Substitutions in a minibinder against a polyketide synthase carrier domain

The target is the carrier domain of the highly reducing polyketide synthase ATEG_07659 from Aspergillus terreus: AAARCVGDAIATKLADIFMVPVDDIDLSKPPSAYGVDSLVAVELRNMLVLQAACDVSIFSILQSASLAALALDVVAKS

The starting design is a 76-residue minibinder: MSIKDKILEAFEELKEELGDDFDVVIEEEDNAVALLVNDEEKNNGFILVKLDGDKLEFEATSEFPELARKVIEKVQ

This is the structural model for those sequences.
């Protein structure tokens, strides 16, 4: 439940950044599949710190195997 | 002192200089380091340095080109 909530927040943020429908964001895909680079990773990291109280690094974001894996990592660190 | 250690030292000095006005975070992994300069709800800039053996790859936002130059000068 917590991981699903975090996954939804990540998908919503990416949809806003790339100006696509949230339904187009597949959590089984890695961040790189959507063009996540250093700048986007910083934006995601800052959202996660503020909204999930999670101190996740931009390196963890960039290296995540999937957005779902990132969500699980955030829940574990929050 | 390794090149990575020199970069981290420069980042710590920048963090001391900027910390009164910004939330400054230093991130590190085996082959990369990052300095993030944040204004609470939005990112104001970053410097990312990737290390590939003896090679340094720099990435920085346009808001901090002068700071990126200072880091490069300190390690070269």
């Amino acid at each position: 439940a917590a991981a699903r909530c975090v996954g939804d927040a990540i998908a919503t943020k990416l949809a806003d950044i790339f100006m696509v429908p949230v339904d187009d964001i597949d959590l089984s895909k890695p961040p790189s599949a959507y063009g996540v680079d250093s700048l986007v990773a910083v934006e995601l990291r800052n959202m996660l710190v503020l909204q999930a109280a999670c101190d996740v690094s931009i390196f963890s974001i960039l290296q995540s195997a999937s957005l779902a894996a990132l969500a699980l990592d955030v829940v574990a660190k929050s | 002192m390794s090149i990575k250690d020199k970069i981290l030292e420069a980042f710590e000095e920048l963090k001391e200089e900027l910390g009164d006005d910004f939330d400054v975070v230093i991130e590190e992994e085996d082959n990369a380091v990052a300095l993030l300069v944040n204004d609470e709800e939005k990112n104001n800039g970053f410097i990312l340095v990737k290390l590939d053996g003896d090679k340094l790859e720099f990435e920085a936002t346009s808001e901090f080109p002068e700071l990126a130059r200072k880091v490069i000068e300190k390690v070269q």

The site on the target includes the helical residues Ser38, Leu39, Val42, Arg45, Asn46, Ile58, Phe59 and Gln63, along with a loop from Asp55 to Ser57. The binder meets it mainly with side chains from four strands. All structures and outcomes here are a model's predictions, plausible but untested by experiment. Every substitution is in the binder, and each variant is built from and compared with the incumbent, the best design so far.

1. Problem: Binder Asn38 hydrogen-bonds to target Asn46, binder Glu41 rests against target Leu50, and binder Glu59 hydrogen-bonds to target Ser38. What do N38L, E41L and E59Y do? Solution: The variant ranks far worse, and the model cannot place it reliably. Leucine cannot make the side-chain hydrogen bond of binder Asn38, and tyrosine swaps a carboxylate for a bulky ring. Either change could contribute.

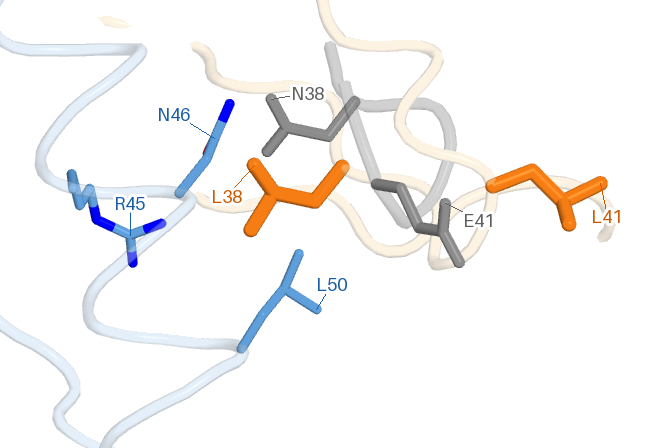
N38L and E41L near target Arg45, Asn46 and Leu50, with old side chains gray, new ones orange and target residues blue. The close-ups each come from a single predicted structure, whose polar contacts are dashed; the text follows the consensus of the predictions, so the two can differ.

2. Problem: Binder Glu27 forms a salt bridge with target Arg45, touches target Ser57 and Phe59, and hydrogen-bonds to the backbone of target Ile58. Binder Leu48 lies against target Phe59, while binder Glu73 has no lasting contact. How do E27Q, L48I and E73A fare? Solution: The variant is predicted to bind better and becomes the incumbent. Gln27 gives up the salt bridge and the Phe59 contact, but bonds to the backbone of both target Val56 and Ile58. Ile48 reaches target Ile58 as well as Phe59, Ala73 makes no steady contact, and binder Phe46 loses touch with target Val42. Fuller coverage of the hydrophobic pair may help, though no substitution is isolated.

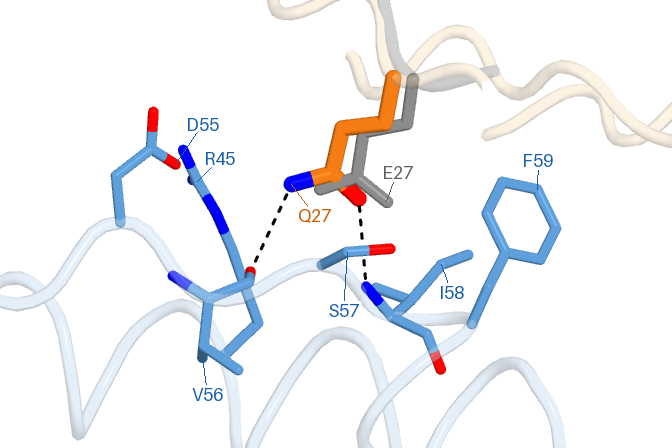
E27Q beside target Arg45, Val56, Ser57, Ile58 and Phe59.

3. Problem: Binder Glu28 grazes target Phe59, binder Glu41 touches target Leu50, and binder Ile48 covers target Ile58 and Phe59. What follows from E28Q, E41N and I48K? Solution: The variant badly underperforms in silico, with no dependable binding geometry. Lysine is the likeliest culprit, since burying a charge against two hydrophobic side chains is costly.

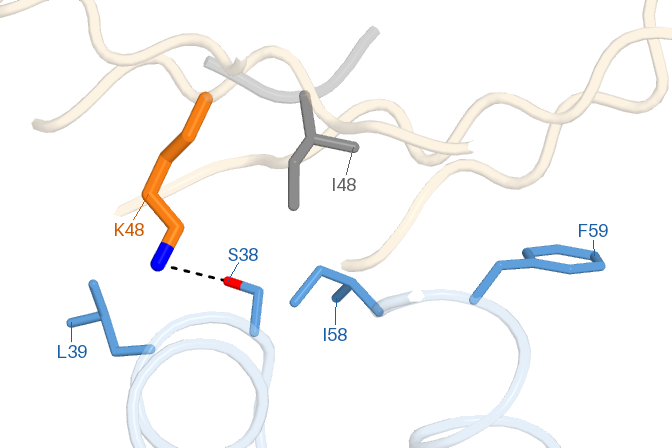
I48K with target Ser38, Leu39, Ile58 and Phe59.

4. Problem: Binder Asn38, Glu41 and Glu59 still meet target Asn46, Leu50 and Ser38, respectively. What happens with N38Q, E41Q and E59P? Solution: The result is far inferior by the score, and its placement is uncertain. The glutamines are mild changes, but proline removes the group that bonds to target Ser38 and probably distorts the fourth strand.

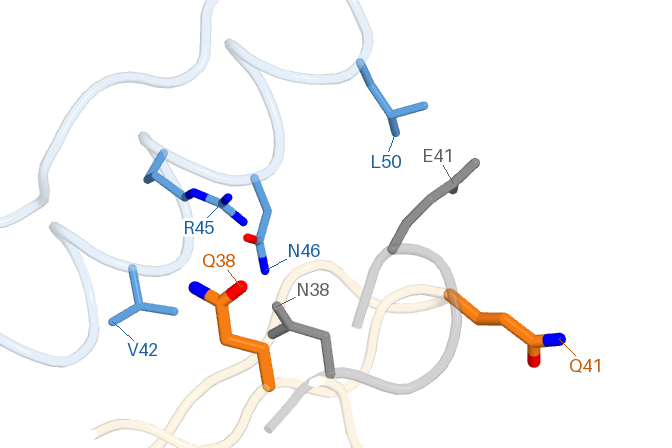
N38Q and E41Q near target Asn46 and Leu50, overlaid on the earlier design's pose.

5. Problem: Binder Gln27 bonds to the backbone of target Val56 and Ile58, binder Ala34 sits against target Ile58 and Phe59, and binder Glu41 touches target Leu50. How do Q27N, A34V and E41R compare? Solution: The variant is predicted to bind much worse, and no reliable complex emerges. Asparagine may be too short to reach the target backbone, while valine may crowd a space that suits a methyl group.

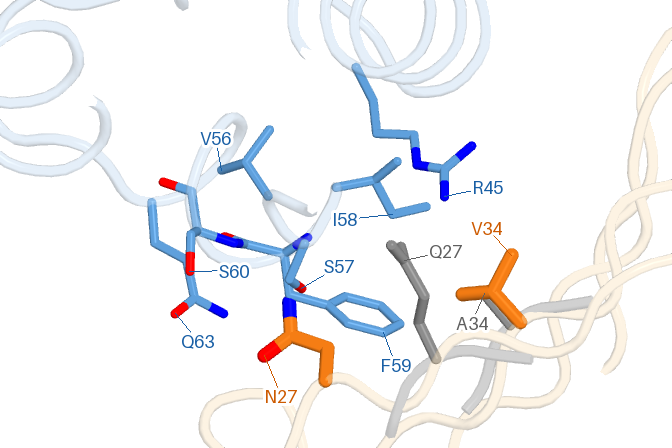
Q27N and A34V near target Val56, Ile58 and Phe59, overlaid on the earlier design's pose.

6. Problem: Binder Glu41 touches target Leu50, binder Asn43 touches target Val42, and binder Ile48 contacts target Ile58 and Phe59. What is the effect of E41H, N43Y and I48A? Solution: The ranking is far worse, and the model is unsure where the binder sits. Alanine probably leaves a gap over the hydrophobic pair, although the two new rings could also interfere.

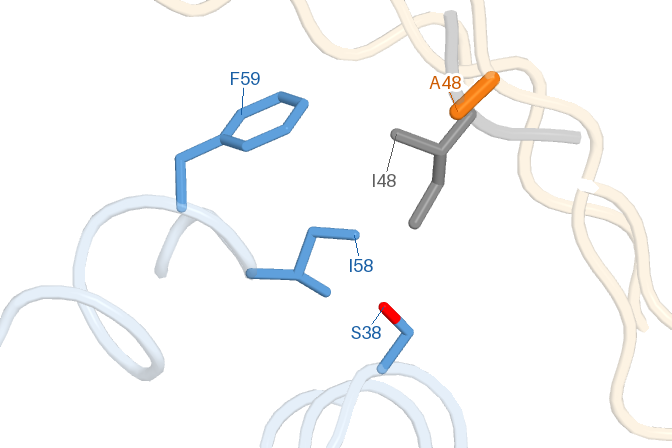
I48A with target Ser38, Ile58 and Phe59, overlaid on the earlier design's pose.

7. Problem: Binder Glu28 brushes target Phe59. Binder Glu29 lies against that ring and hydrogen-bonds to target Gln63, and binder Glu59 bonds to target Ser38. What do E28V, E29Y and E59Q yield? Solution: The variant is far inferior by the score, with no trustworthy arrangement. Three carboxylates disappear at once, and two of them were accepting hydrogen bonds, which may explain the loss.

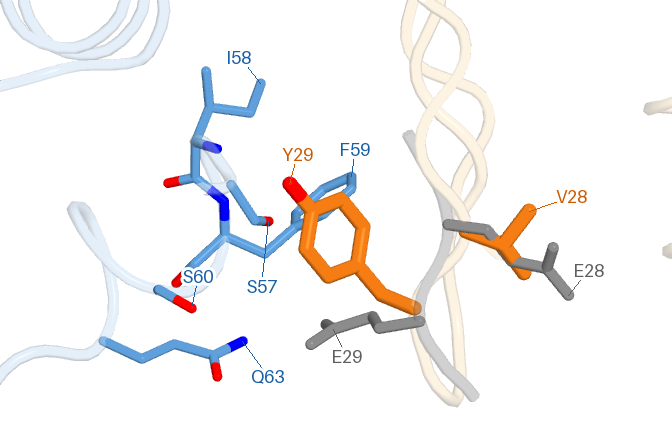
E29Y and E28V near target Phe59 and Gln63, overlaid on the earlier design's pose.

8. Problem: Binder Val25 leans on target Arg45, binder Gln27 bonds to the target backbone, and binder Val33 only skims target Phe59. How do V25I, Q27M and V33A perform? Solution: They underperform by a wide margin in silico, leaving the complex poorly defined. Methionine has roughly glutamine's length but lacks its amide, so the backbone hydrogen bonds are probably forfeited.

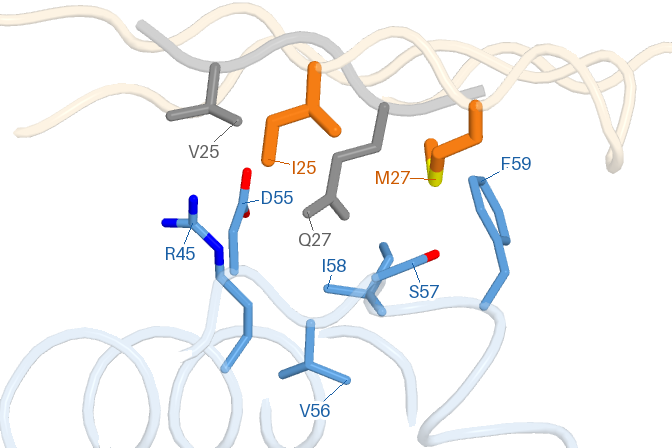
Q27M and V25I near target Arg45, Val56 and Ile58, overlaid on the earlier design's pose.

9. Problem: Binder Glu29 contacts target Phe59 and Gln63, and binder Asn38 bonds to target Asn46. Binder Gly45 and Leu67 have no persistent contacts. What comes of E29D, N38Q, G45S and L67D? Solution: The modelled interaction gets stronger, and this variant takes over as incumbent. Asp29 keeps both contacts, Gln38 only brushes target Asn46, and binder Ser45 and Asp67 make no steady contact. Binder Asn44 now bonds to target Asn46 and rests on target Val42, while binder Glu41 and Asn43 lose their contacts. This handover may help, though its cause is unresolved. It also suggests that N38Q alone does not explain variant 4.

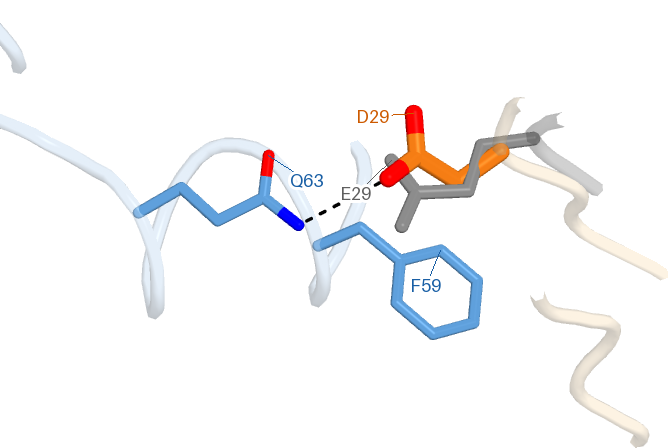
E29D beside target Phe59 and Gln63.

10. Problem: Binder Glu28 grazes target Phe59, binder Ala34 lies against it, and binder Leu36 touches target Ile58. Binder Asn44 engages target Val42 and Asn46. What do E28N, A34L, L36F and N44K do? Solution: The variant ranks far worse and cannot be positioned with confidence. Two larger side chains probably overfill the space beside the hydrophobic pair, and lysine may not reproduce the bond to target Asn46.

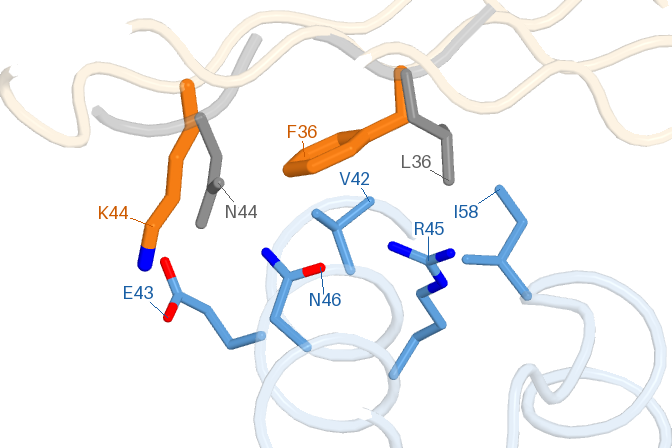
N44K and L36F near target Val42, Asn46 and Ile58, overlaid on the earlier design's pose.

11. Problem: Binder Ala32 touches target Phe59, binder Phe46 covers target Ser38 and Leu39, and binder Ile48 meets target Ile58 and Phe59. How do A32V, F46H and I48S fare? Solution: Predicted binding is much worse, with no settled geometry. Histidine and serine make two hydrophobic contact points polar, which probably suits this greasy surface poorly.

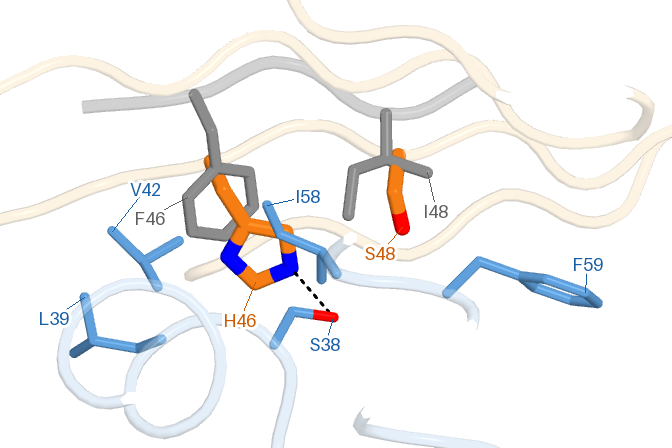
F46H and I48S with target Ser38, Leu39, Ile58 and Phe59.

12. Problem: Binder Gln27 bonds to the target backbone, binder Glu28 skims target Phe59, and binder Phe46 rests on target Ser38 and Leu39. What results from Q27G, E28P and F46Y? Solution: The variant is far inferior by the score, and its docking is unreliable. Glycine removes the bonding side chain, and an adjacent proline likely disrupts the first strand. The effect of tyrosine's hydroxyl cannot be separated out.

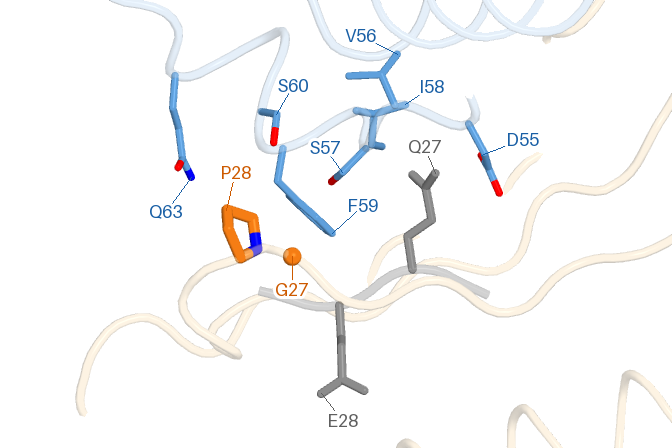
Q27G and E28P near target Val56, Ile58 and Phe59, overlaid on the earlier design's pose.

13. Problem: Binder Gln27 bonds to the backbone of target Val56 and Ile58, binder Glu59 bonds to target Ser38, and binder Thr61 just reaches target Leu39. What about Q27Y, E59N and T61L? Solution: The variant ranks far worse, without a credible placement. Tyrosine may be too bulky to fit beside the target backbone, and asparagine, shorter and neutral, may be a poor partner for target Ser38.

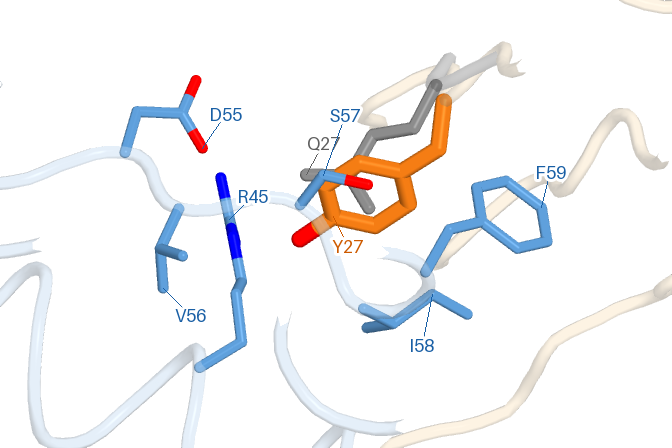
Q27Y near target Val56, Ser57 and Ile58, overlaid on the earlier design's pose.

14. Problem: Binder Ala34 and Ile48 both touch target Phe59, Ile48 also meets target Ile58, and binder Phe46 covers target Ser38 and Leu39. How do A34I, F46S and I48L compare? Solution: The variant heavily underperforms in silico, and the model finds no convincing fit. Leu48 is compatible with the starting interface, so crowding by binder Ile34 or loss of the ring at binder position 46 is more suspect.

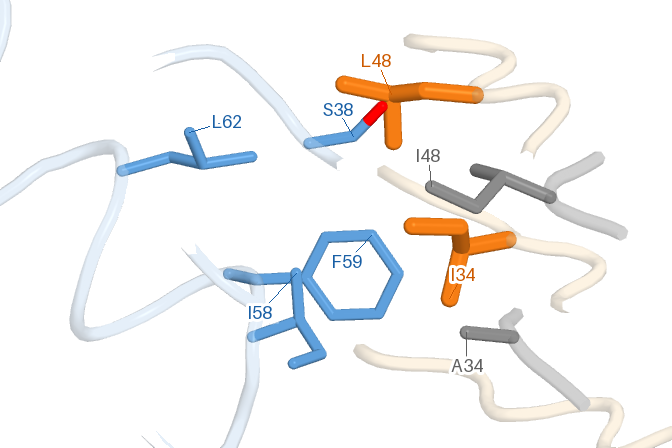
A34I and I48L with target Ile58, Phe59 and Leu62.

15. Problem: Binder Glu28 brushes target Phe59, binder Ala32 lies against it, and binder Thr61 grazes target Leu39. What is the effect of E28D, A32T and T61F? Solution: The variant ranks far worse. Asp28 and Thr32 keep their predecessors' contacts, and Phe61 sits more fully against target Leu39. The contacts do not explain the drop, and an added contact evidently guarantees no gain.

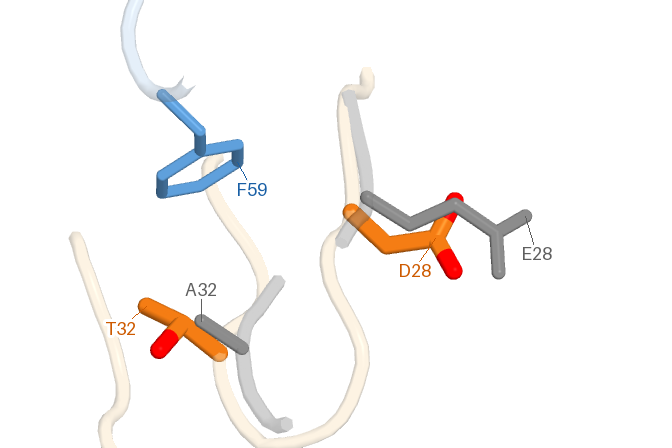
A32T and E28D beside target Phe59.

16. Problem: Binder Lys15, in the first helix, and binder Val49 and Leu51, in the third strand, make no lasting contact with the target. What do K15A, V49I and L51I do? Solution: The variant outperforms the incumbent in silico and replaces it. None of the new residues steadily touches the target, so contacts offer no explanation. Alanine favors helices and isoleucine favors strands, so a better-supported fold is one possibility.

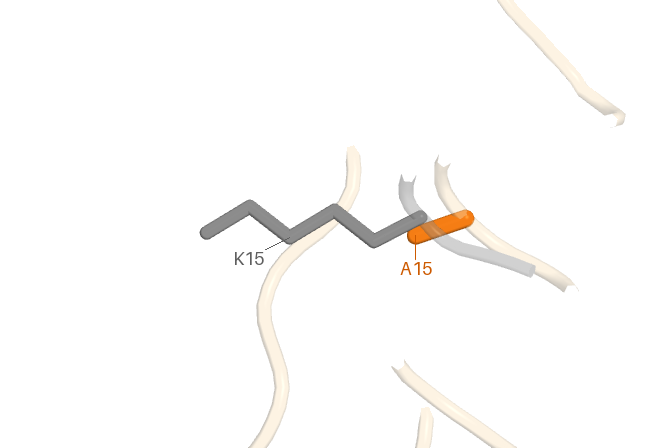
K15A, with no target residue near enough to be drawn.

17. Problem: Binder Ala34 touches target Ile58 and Phe59, binder Leu36 touches target Ile58, and binder Asn44 engages target Val42 and Asn46. How do A34L, L36F and N44S perform? Solution: The variant is predicted to bind far worse, and its orientation is doubtful. It shares A34L and L36F with variant 10, which supports crowding as the cause, though both variants also lose binder Asn44.

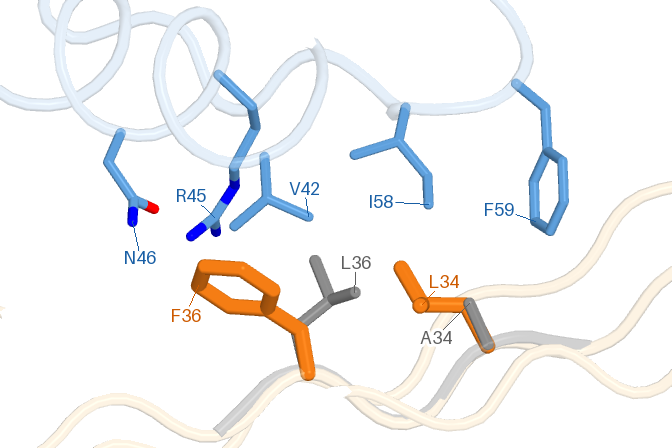
L36F and A34L near target Val42, Ile58 and Phe59, overlaid on the earlier design's pose.

18. Problem: Binder Gln27 touches target Ser57 and bonds to the backbone of target Val56 and Ile58, while binder Leu8 and Lys74 have no steady contacts. What follows from L8V, Q27E and K74E? Solution: The ranking is about the same, and the incumbent stays. Glu27 regains the salt bridge with target Arg45 and the contact with target Phe59, but loses the bond to target Val56. Binder Val8 and Glu74 make no lasting contact. The two bonding patterns appear comparable, which hints that the gain in variant 2 comes from its other substitutions.

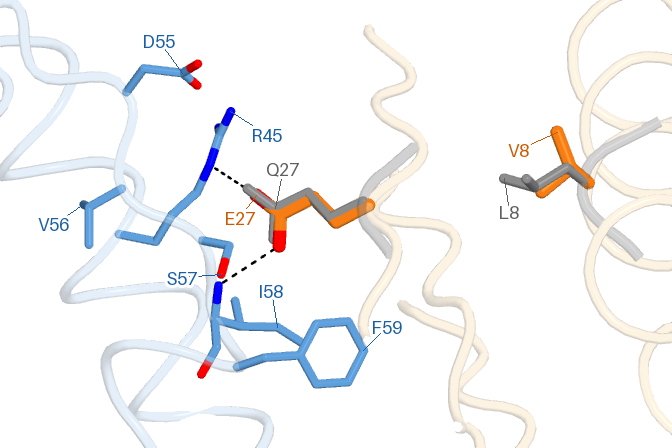
Q27E and L8V, shown with target Arg45, Val56, Ser57, Ile58 and Phe59.

The best design overall is variant 16, which ranks far better than the start and has a confidently predicted interface. It carries E27Q, L48I and E73A from variant 2, E29D, N38Q, G45S and L67D from variant 9, and its own K15A, V49I and L51I.

Its sequence is: MSIKDKILEAFEELAEELGDDFDVVIQEDDNAVALLVQDEEKNNSFIIIKIDGDKLEFEATSEFPEDARKVIAKVQ

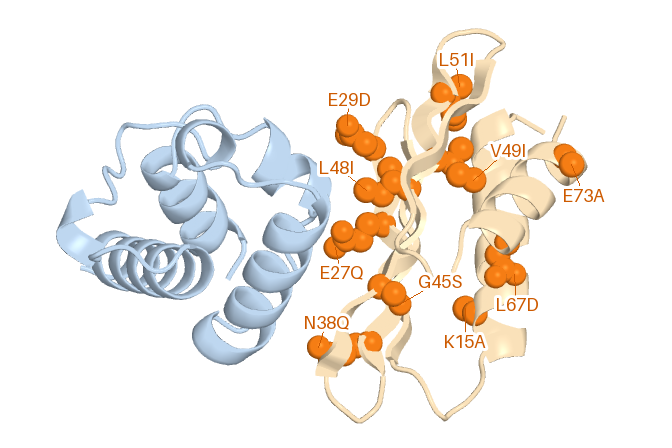
The whole final complex, with the target pale blue, the binder pale orange and side chains that differ from the start as orange spheres.

The predictions favor a close hydrophobic fit around target Ile58 and Phe59, supplied by small alanines at binder positions 32 and 34 and by aliphatic Leu36 and Ile48. Binder Phe46 covers target Ser38 and Leu39, and binder Val25 rests against target Arg45.

Around that patch, they favor polar groups with the right reach. Glutamine or glutamate at binder position 27 bonds to the target backbone, and aspartate or glutamate at binder position 29 bonds to target Gln63. Binder Asn44 pairs with target Asn46, and binder Glu59 with target Ser38.

The predictions disfavor larger residues at binder positions 32, 34 and 36, a tiny or polar one at 48, replacement of binder Phe46 or Glu59, and proline in the strands. Every variant that alters binder Glu28 or Glu41 also ranks far worse, despite their peripheral contacts. Because substitutions always come in groups, these preferences are inferences from recurring patterns, and none is established for a single residue.